Fitting a nanobody to a mobile element protein from Alteromonadales

How does a binder grip a surface that is partly oily and partly charged? This site, on a mobile element protein from Alteromonadales, is built mostly from helices and a strand, with nonpolar side chains among acids, bases and a histidine. A nanobody must cover the oily parts without burying charges that have no partner. No experiments enter here, so every structure and binding outcome is a computational prediction.

The target sequence is MVKIKSFEHRRQWVVERMHYLASLFNIDICAYAIMSNHYHLVLHIDEQQNESLTHEEVCERWCQLYSKPVLVERWQSEQTISEAENKIALTIINGWRGRLADISWFMRCLNEFIARKANKEDNCSGRFYSLPSIALTLQAS

The starting nanobody is QVQLQESGGGLVQPGGSLRLSCAASGTDRRIKNGGWYRQAPGKERELVASIFNGRITYYAESVEGRFTISRDNVKNTLYLQMNSLKPEDTAMYYCRDFRYGSWGQGTQVTVSS

The predicted pose of the binder on its target:
Amino acid sequence: MVKIKSFEHRRQWVVERMHYLASLFNIDICAYAIMSNHYHLVLHIDEQQNESLTHEEVCERWCQLYSKPVLVERWQSEQTISEAENKIALTIINGWRGRLADISWFMRCLNEFIARKANKEDNCSGRFYSLPSIALTLQAS
Amino acid sequence: QVQLQESGGGLVQPGGSLRLSCAASGTDRRIKNGGWYRQAPGKERELVASIFNGRITYYAESVEGRFTISRDNVKNTLYLQMNSLKPEDTAMYYCRDFRYGSWGQGTQVTVSS
Repeated sequence: MVKIKSFEHRRQWVVERMHYLASLFNIDICAYAIMSNHYHLVLHIDEQQNESLTHEEVCERWCQLYSKPVLVERWQSEQTISEAENKIALTIINGWRGRLADISWFMRCLNEFIARKANKEDNCSGRFYSLPSIALTLQAS
Repeated sequence: QVQLQESGGGLVQPGGSLRLSCAASGTDRRIKNGGWYRQAPGKERELVASIFNGRITYYAESVEGRFTISRDNVKNTLYLQMNSLKPEDTAMYYCRDFRYGSWGQGTQVTVSS
């Protein structure tokens, strides 16, 4: 029996993940089109909001997506750390700030999630899932 | 940290209308990216409608043209206007904040003749 894949349920996956990522990144969704095997997004970087985030807010957002290094955990817990360690922690956090306003990182997180979820759904069929095509339009204010 | 409270559910006849409300409270975070889900007995929750930045919307095919999501920035409230209701729309309706994954308690919508 051949399974009939529903375009609509995978469209919902993309929409749900876009909402989640938009809540973490300083990137606004201005328009979208979701096709059966690819999607196009029009994105705008909110540079002002990105600059206004505290170091704590940056950590809170980024670490919902990726593991927190031990040094940053110590920095957050107000444990005594050396001046050199503090500088390294802030360098890491500022790198994350840059990623939260980076369209390539946004799309990477989206593509990887959708691919992983589609591969999990197709696991018993033995199929190899392709990542959708990406179309971007940047608009800075 | 956001707390959500749904209201506006009830019993309505087929073809009727209801307006659901979702009030957000807690930390001063507005519902920037929010949505409505529904769950009928024995089924999984499904996304019914959502809104990006108060402007860009999504609707499930089963409700498109009949339901309208909107947001009131002043009241920090998310709305779902449901028109032309069908028995198939009977479900518990939940509001969600996508940032924190928070769910409200739900409001029951029953469409029955």

Numbering runs sequentially along each chain and follows no antibody scheme. Every swap is in the binder, and each mutant is compared with the parent sequence, the best design so far.

At the start, the binder's N33 (CDR1), S50 (CDR2) and F98 (CDR3) surround the target's H19. In CDR2, F52 lies against the target's V15, M18, H19, I29 and Y32, while Y58 hydrogen-bonds to the target's E8 and rests on its R11 and V15.

Would R29V+N33L+N53R+Y58D improve on the parent sequence? No, the prediction is a large setback. The binder's R29 and N53 contribute little beforehand, while N33 and Y58 both sit on the target. The mutant finds no reliable placement, so its contacts cannot tell us which swap is responsible.

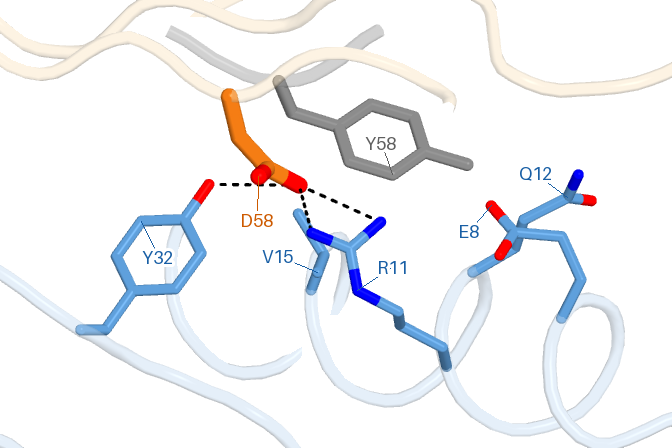
Y58D near the target's E8, R11 and V15, with the old side chain gray, the new one orange and target residues blue. Here and below, any dashes link polar atoms that lie close in one sampled model; some don't hold up in repeat predictions, and the text doesn't count them.

With N33Q+F52V, would the binder hold on more firmly? No, far less firmly in the model. Glutamine lengthens the side chain beside the target's H19, and valine is much smaller than the ring covering its V15, M18 and I29. Lost nonpolar coverage is a plausible cause, though no trustworthy complex emerges.

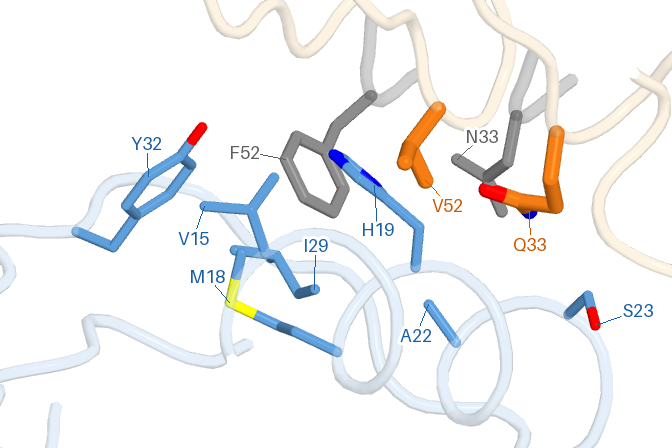
F52V and N33Q beside the target's M18, H19 and I29.

Could S50Y+F52Y+Y58S+F98D give a tighter hold? No, a much looser one is expected, with no settled binding position. Three neighbors of the target's H19 change together: a small serine becomes bulky, one ring gains a hydroxyl and another becomes an acid. The ring at binder position 58 also goes, so the blame cannot be assigned.

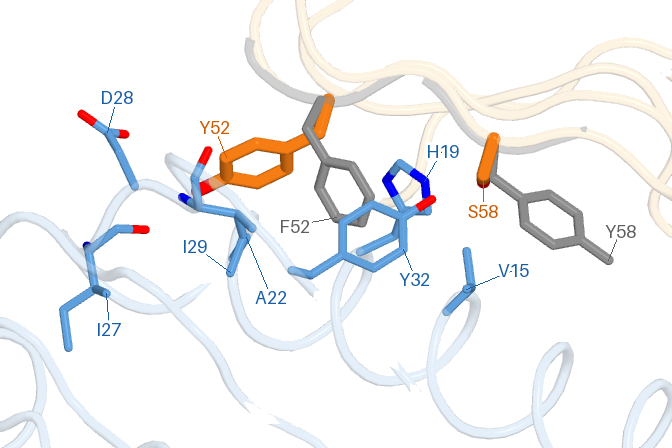
F52Y and Y58S laid onto the earlier pose, near the target's V15, H19 and Y32.

Would R29I+G34I+F52M+Y58R disrupt binding? Yes, predicted binding is badly disrupted. Methionine lacks the flat face of the binder's F52, isoleucine adds bulk near the target's H19, and arginine brings a positive charge toward its R11. Any of these might hurt, but the placement is too uncertain to check.

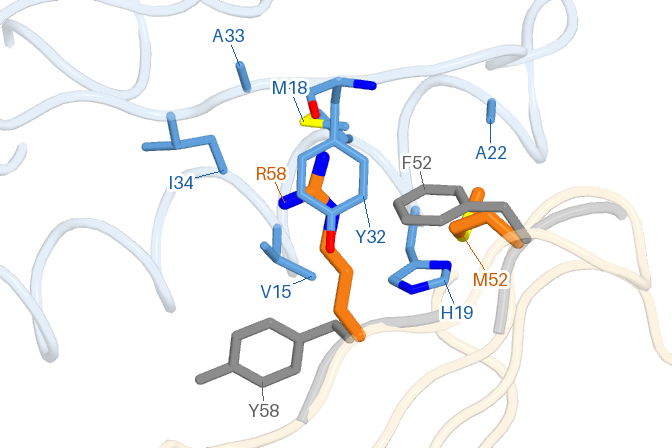
Y58R and F52M laid onto the earlier pose, near the target's V15, M18 and Y32.

Suppose we drop N53R+R55G from the panel: would we miss a better binder? Yes, it is predicted to bind better, and it becomes the parent sequence. The binder's N53 only grazes the target's D28, whereas R53 forms a salt bridge with it and hydrogen-bonds to the backbone of the target's A22 and I27. Arginine's long reach and multiple hydrogen-bond donors suit this spot. Binder position 55 has no lasting contact either way, so R53 is the likelier contributor, although glycine could help the loop bend. N53R was also in the first mutant, so a poor combination need not condemn each of its swaps.

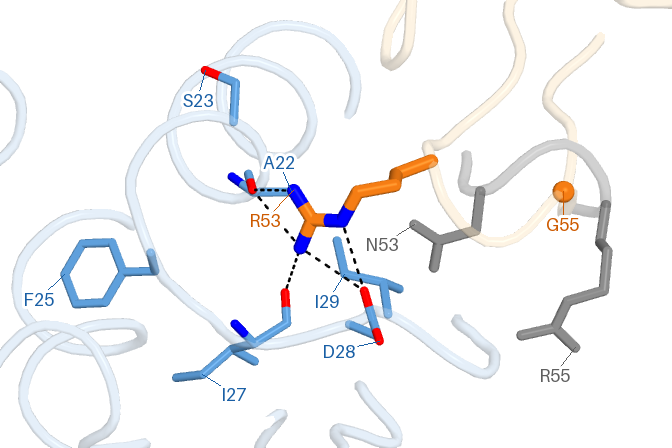
N53R and R55G near the target's A22, I27 and D28.

Would R53I+Y100K be an improvement? No, it is a computed setback. Isoleucine cannot make the salt bridge or hydrogen bonds and merely brushes the target's D28. The binder's Y100 had only a faint contact with the target's E60, and lysine keeps none, while the binder's K32 now approaches the like-charged R61 of the target. The result supports a role for R53 without isolating it.

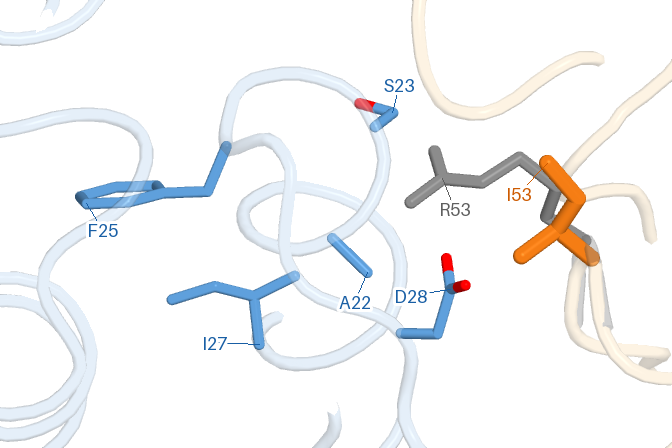
R53I near the target's A22, I27 and D28.

Had I31T+Y58D been made, would the grip be firmer? No, the model has it about as firm as before. Binder position 31 makes no steady contact. D58 gives up the hydrogen bond to the target's E8, but forms a salt bridge with its R11 and a hydrogen bond with its Y32. The binder's R96 also pairs with the target's E16, while backbone hydrogen bonds from binder T57 and Y59 disappear. Gains and losses seem to cancel, and the parent sequence stays.

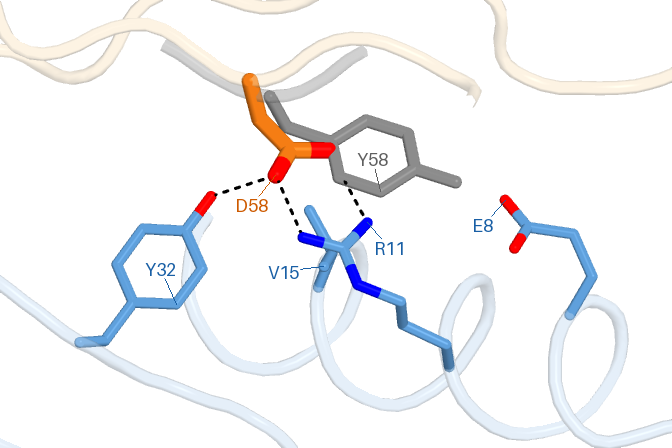
Y58D among the target's E8, R11, V15 and Y32.

Could I56N+Y58L+R96K+F98R tighten the hold? No, the predicted hold is far looser. Asparagine puts a polar group where the binder's I56 covers the target's I29, C30 and Y32, and arginine replaces the ring lying on its E16 and H19. Leucine also removes the hydroxyl of binder Y58. With no dependable complex, these remain suspects only.

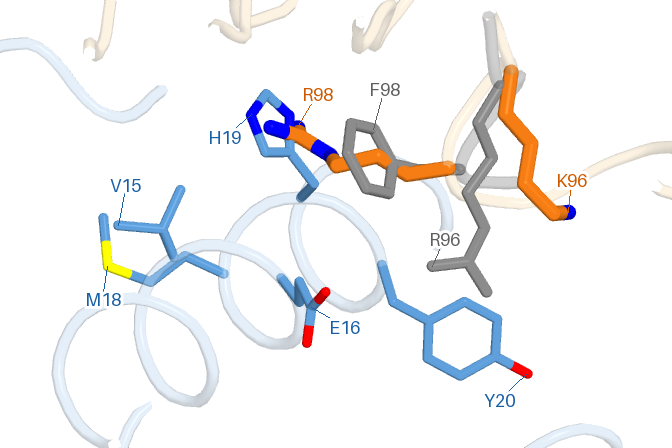
F98R and R96K laid onto the earlier pose, near the target's E16 and H19.

Would S50T+F52V+T57L+F98I upset binding? Yes, severely, according to the prediction, and no convincing arrangement remains. Both phenylalanines flanking the target's H19 become smaller, branched residues. These are still oily, which suggests that shape matters too, though the swaps at binder positions 50 and 57 cloud the inference.

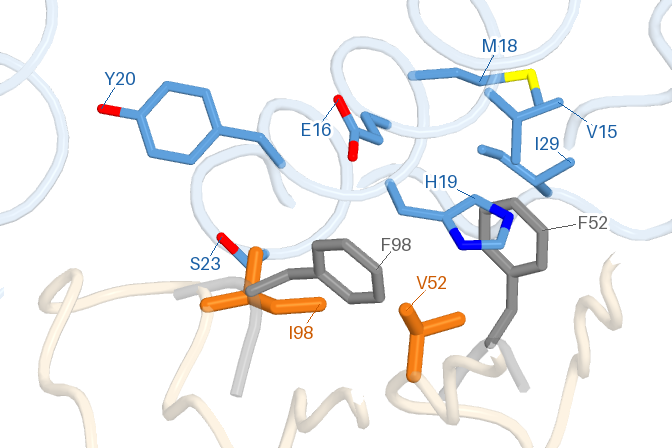
F52V and F98I around the target's M18 and H19.

If we discard N33R+T57N+Y58A+F98S, do we lose a better binder? No, modelled binding declines sharply. Two binder rings shrink to small side chains, and a long cation replaces N33, which hydrogen-bonds to the target's H19 in the parent sequence. That probably strips away much of the contact surface, but the mutant cannot be placed reliably.

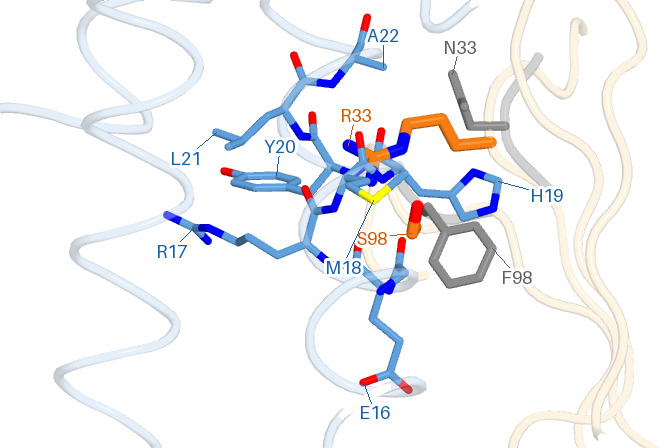
N33R and F98S laid onto the earlier pose, near the target's E16, H19 and A22.

Would trading the parent sequence for S50V+I56V be a step forward? No, the predicted move is sideways, and neither swap is kept. V50 still touches the target's H19 but cannot hydrogen-bond to it. The shorter V56 keeps the target's C30 and Y32 and loses I29. The binder's Y37 lets go of its hydrogen bond to the target's E16, while binder K32 and N33 find the backbone of the target's A22, perhaps compensating.

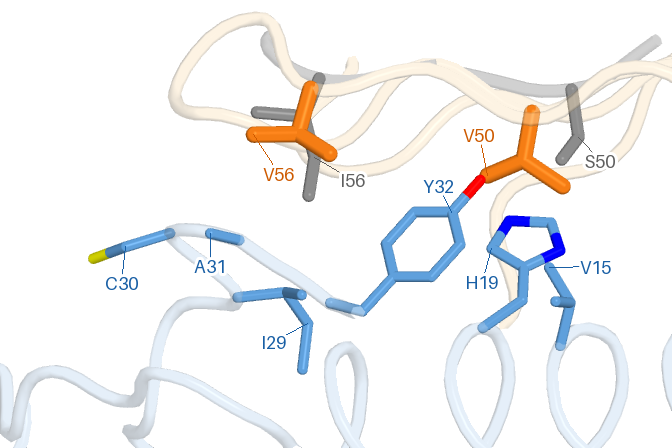
I56V and S50V near the target's H19, C30 and Y32.

With F52I+R53E+R96Y+F98H, would the binder cling more firmly? No, it is expected to hold far less firmly. Glutamate puts a negative charge where the binder's R53 pairs with the target's D28, inviting repulsion, and both phenylalanines around the target's H19 are replaced. No credible complex is available to separate these effects.

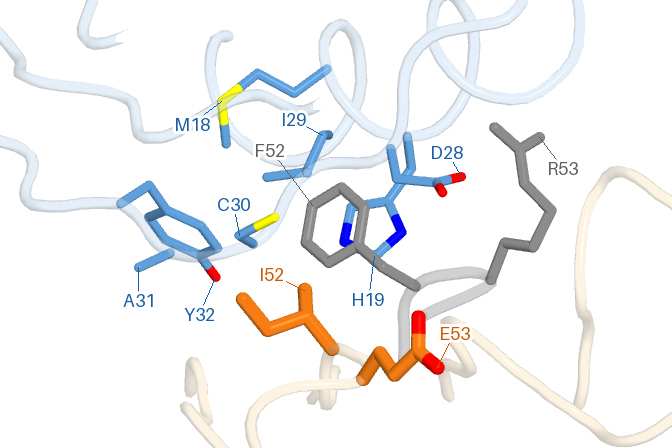
F52I and R53E near the target's H19, D28 and I29.

Could Y58F+R99L strengthen the hold? No, the computed hold stays similar, and the parent sequence stands. F58 loses the hydrogen bond to the target's E8 but lies on its R11, Q12 and V15. L99 retains only the target's S23, giving up contact with L24 and the salt bridge to E60, but also escaping the like charge of R61. Neither the hydroxyl nor this arginine appears essential.

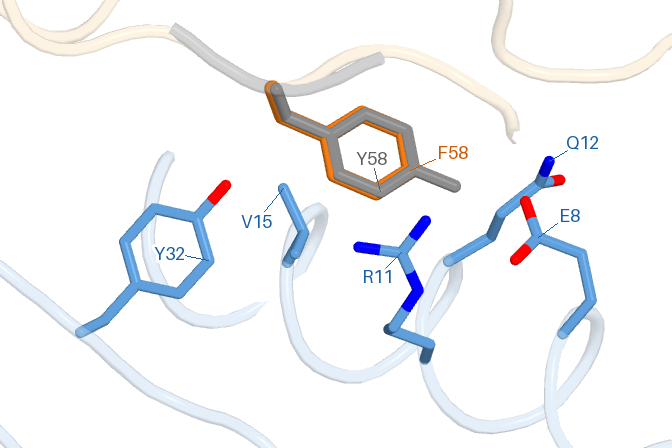
Y58F beside the target's E8, R11, Q12 and V15.

Would F52L+Y59F disturb binding? Yes, the predicted loss is large, even though these swaps look conservative. L52 keeps the target's H19 and I29 but no longer reaches M18, and the binder's I56 slips off I29. F59 loses the backbone hydrogen bond that Y59 made to the target's R11. That bond also vanished with I31T+Y58D at no net cost, which points toward the missing ring at binder position 52.

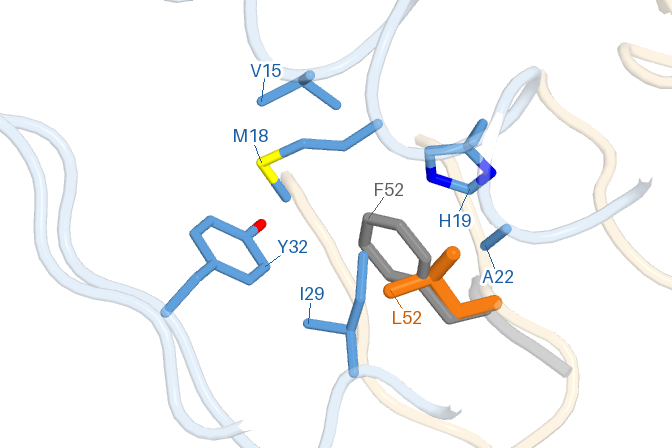
F52L among the target's M18, H19 and I29.

Say we leave out Y58V+F98I: would a better binder slip past? No, predicted binding falls steeply, with no reliable placement. Two binder rings become branched aliphatic residues. Position 58 has already tolerated aspartate and phenylalanine, so suspicion leans toward losing F98 from the target's E16 and H19, although valine may itself fit poorly.

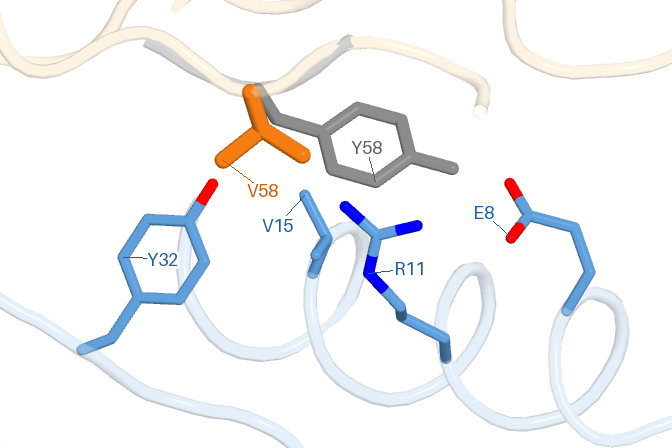
Y58V laid onto the earlier pose, near the target's E8, R11 and V15.

Would I56F+F98H improve the parent sequence? No, it is a major setback in the model, and the binder shifts position. F56 touches only the target's A31, abandoning I29, C30 and Y32. H98 hydrogen-bonds to the target's H19 and the backbone of S23, but the binder's N33 loses H19 and its Y37 loses the hydrogen bond to E16. The larger ring at 56 may force the shift, and the new bonds apparently cannot pay for it.

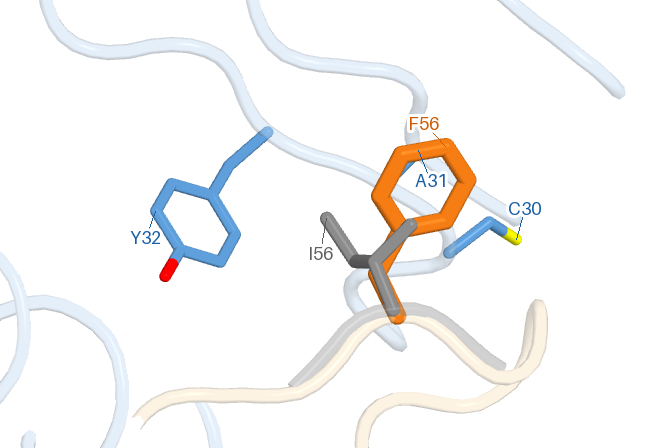
I56F beside the target's C30, A31 and Y32, with the old binder laid onto the new pose.

Had R30G+G34L+I56L+Y58D been made, would the binder hold more firmly? Yes, more firmly by prediction, and this mutant becomes the parent sequence. L56 adds the target's A31 to its contacts with I29, C30 and Y32. D58 again pairs with the target's R11 and hydrogen-bonds to Y32, and the binder's R96 again bridges to the target's E16. Binder position 30 makes no steady contact, and 34 only skims the target's H19. Since Y58D brought no gain alongside I31T, leucine's broader coverage may tip the balance, but no swap is isolated.

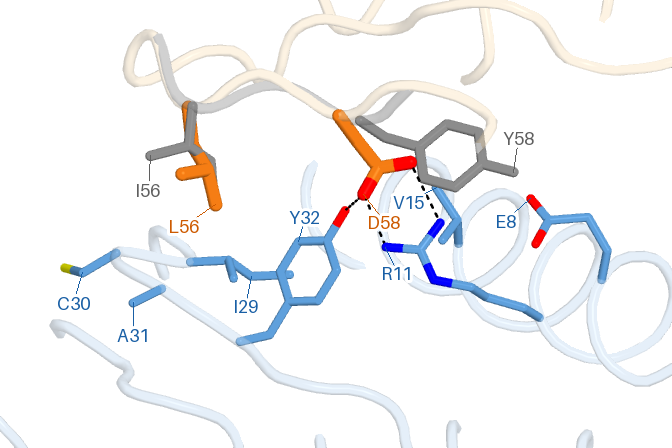
I56L and Y58D near the target's R11, I29, A31 and Y32.

That mutant is the best overall and is predicted to bind far better than the starting nanobody. It carries R30G+G34L+N53R+R55G+I56L+Y58D, and its sequence is QVQLQESGGGLVQPGGSLRLSCAASGTDRGIKNLGWYRQAPGKERELVASIFRGGLTDYAESVEGRFTISRDNVKNTLYLQMNSLKPEDTAMYYCRDFRYGSWGQGTQVTVSS

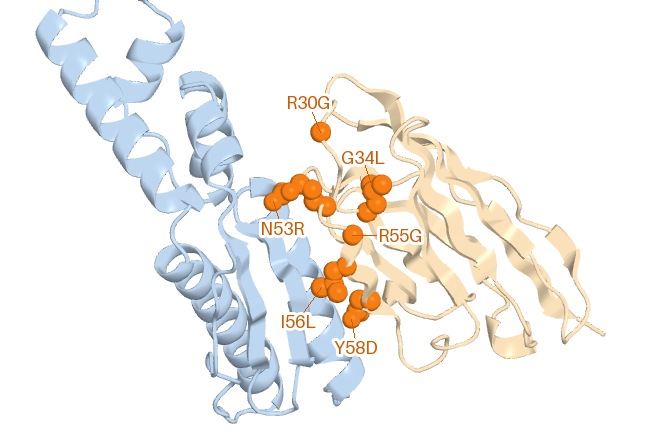
The whole final complex, with the target pale blue, the binder pale orange and side chains that differ from the start as orange spheres.

What does this target want, then? The predictions favor phenylalanine at binder positions 52 and 98, flanking the target's H19, with F52 also covering M18 and I29. Every mutant that replaces either ring fares far worse, though always in company with other swaps. Small polar residues at binder positions 33 and 50 hydrogen-bond to that histidine, although valine at 50 seems tolerable. Binder position 56 suits a medium aliphatic side chain, with leucine spanning the target's strand from I29 to Y32.

Around this core, the predictions favor matched charges: binder R53 with target D28, binder R96 with target E16, and binder D58 with target R11, where tyrosine or phenylalanine also serves. They argue against removing or reversing the charge at 53, putting a bulky ring or polar group at 56 and, above all, giving up the phenylalanines at 52 and 98.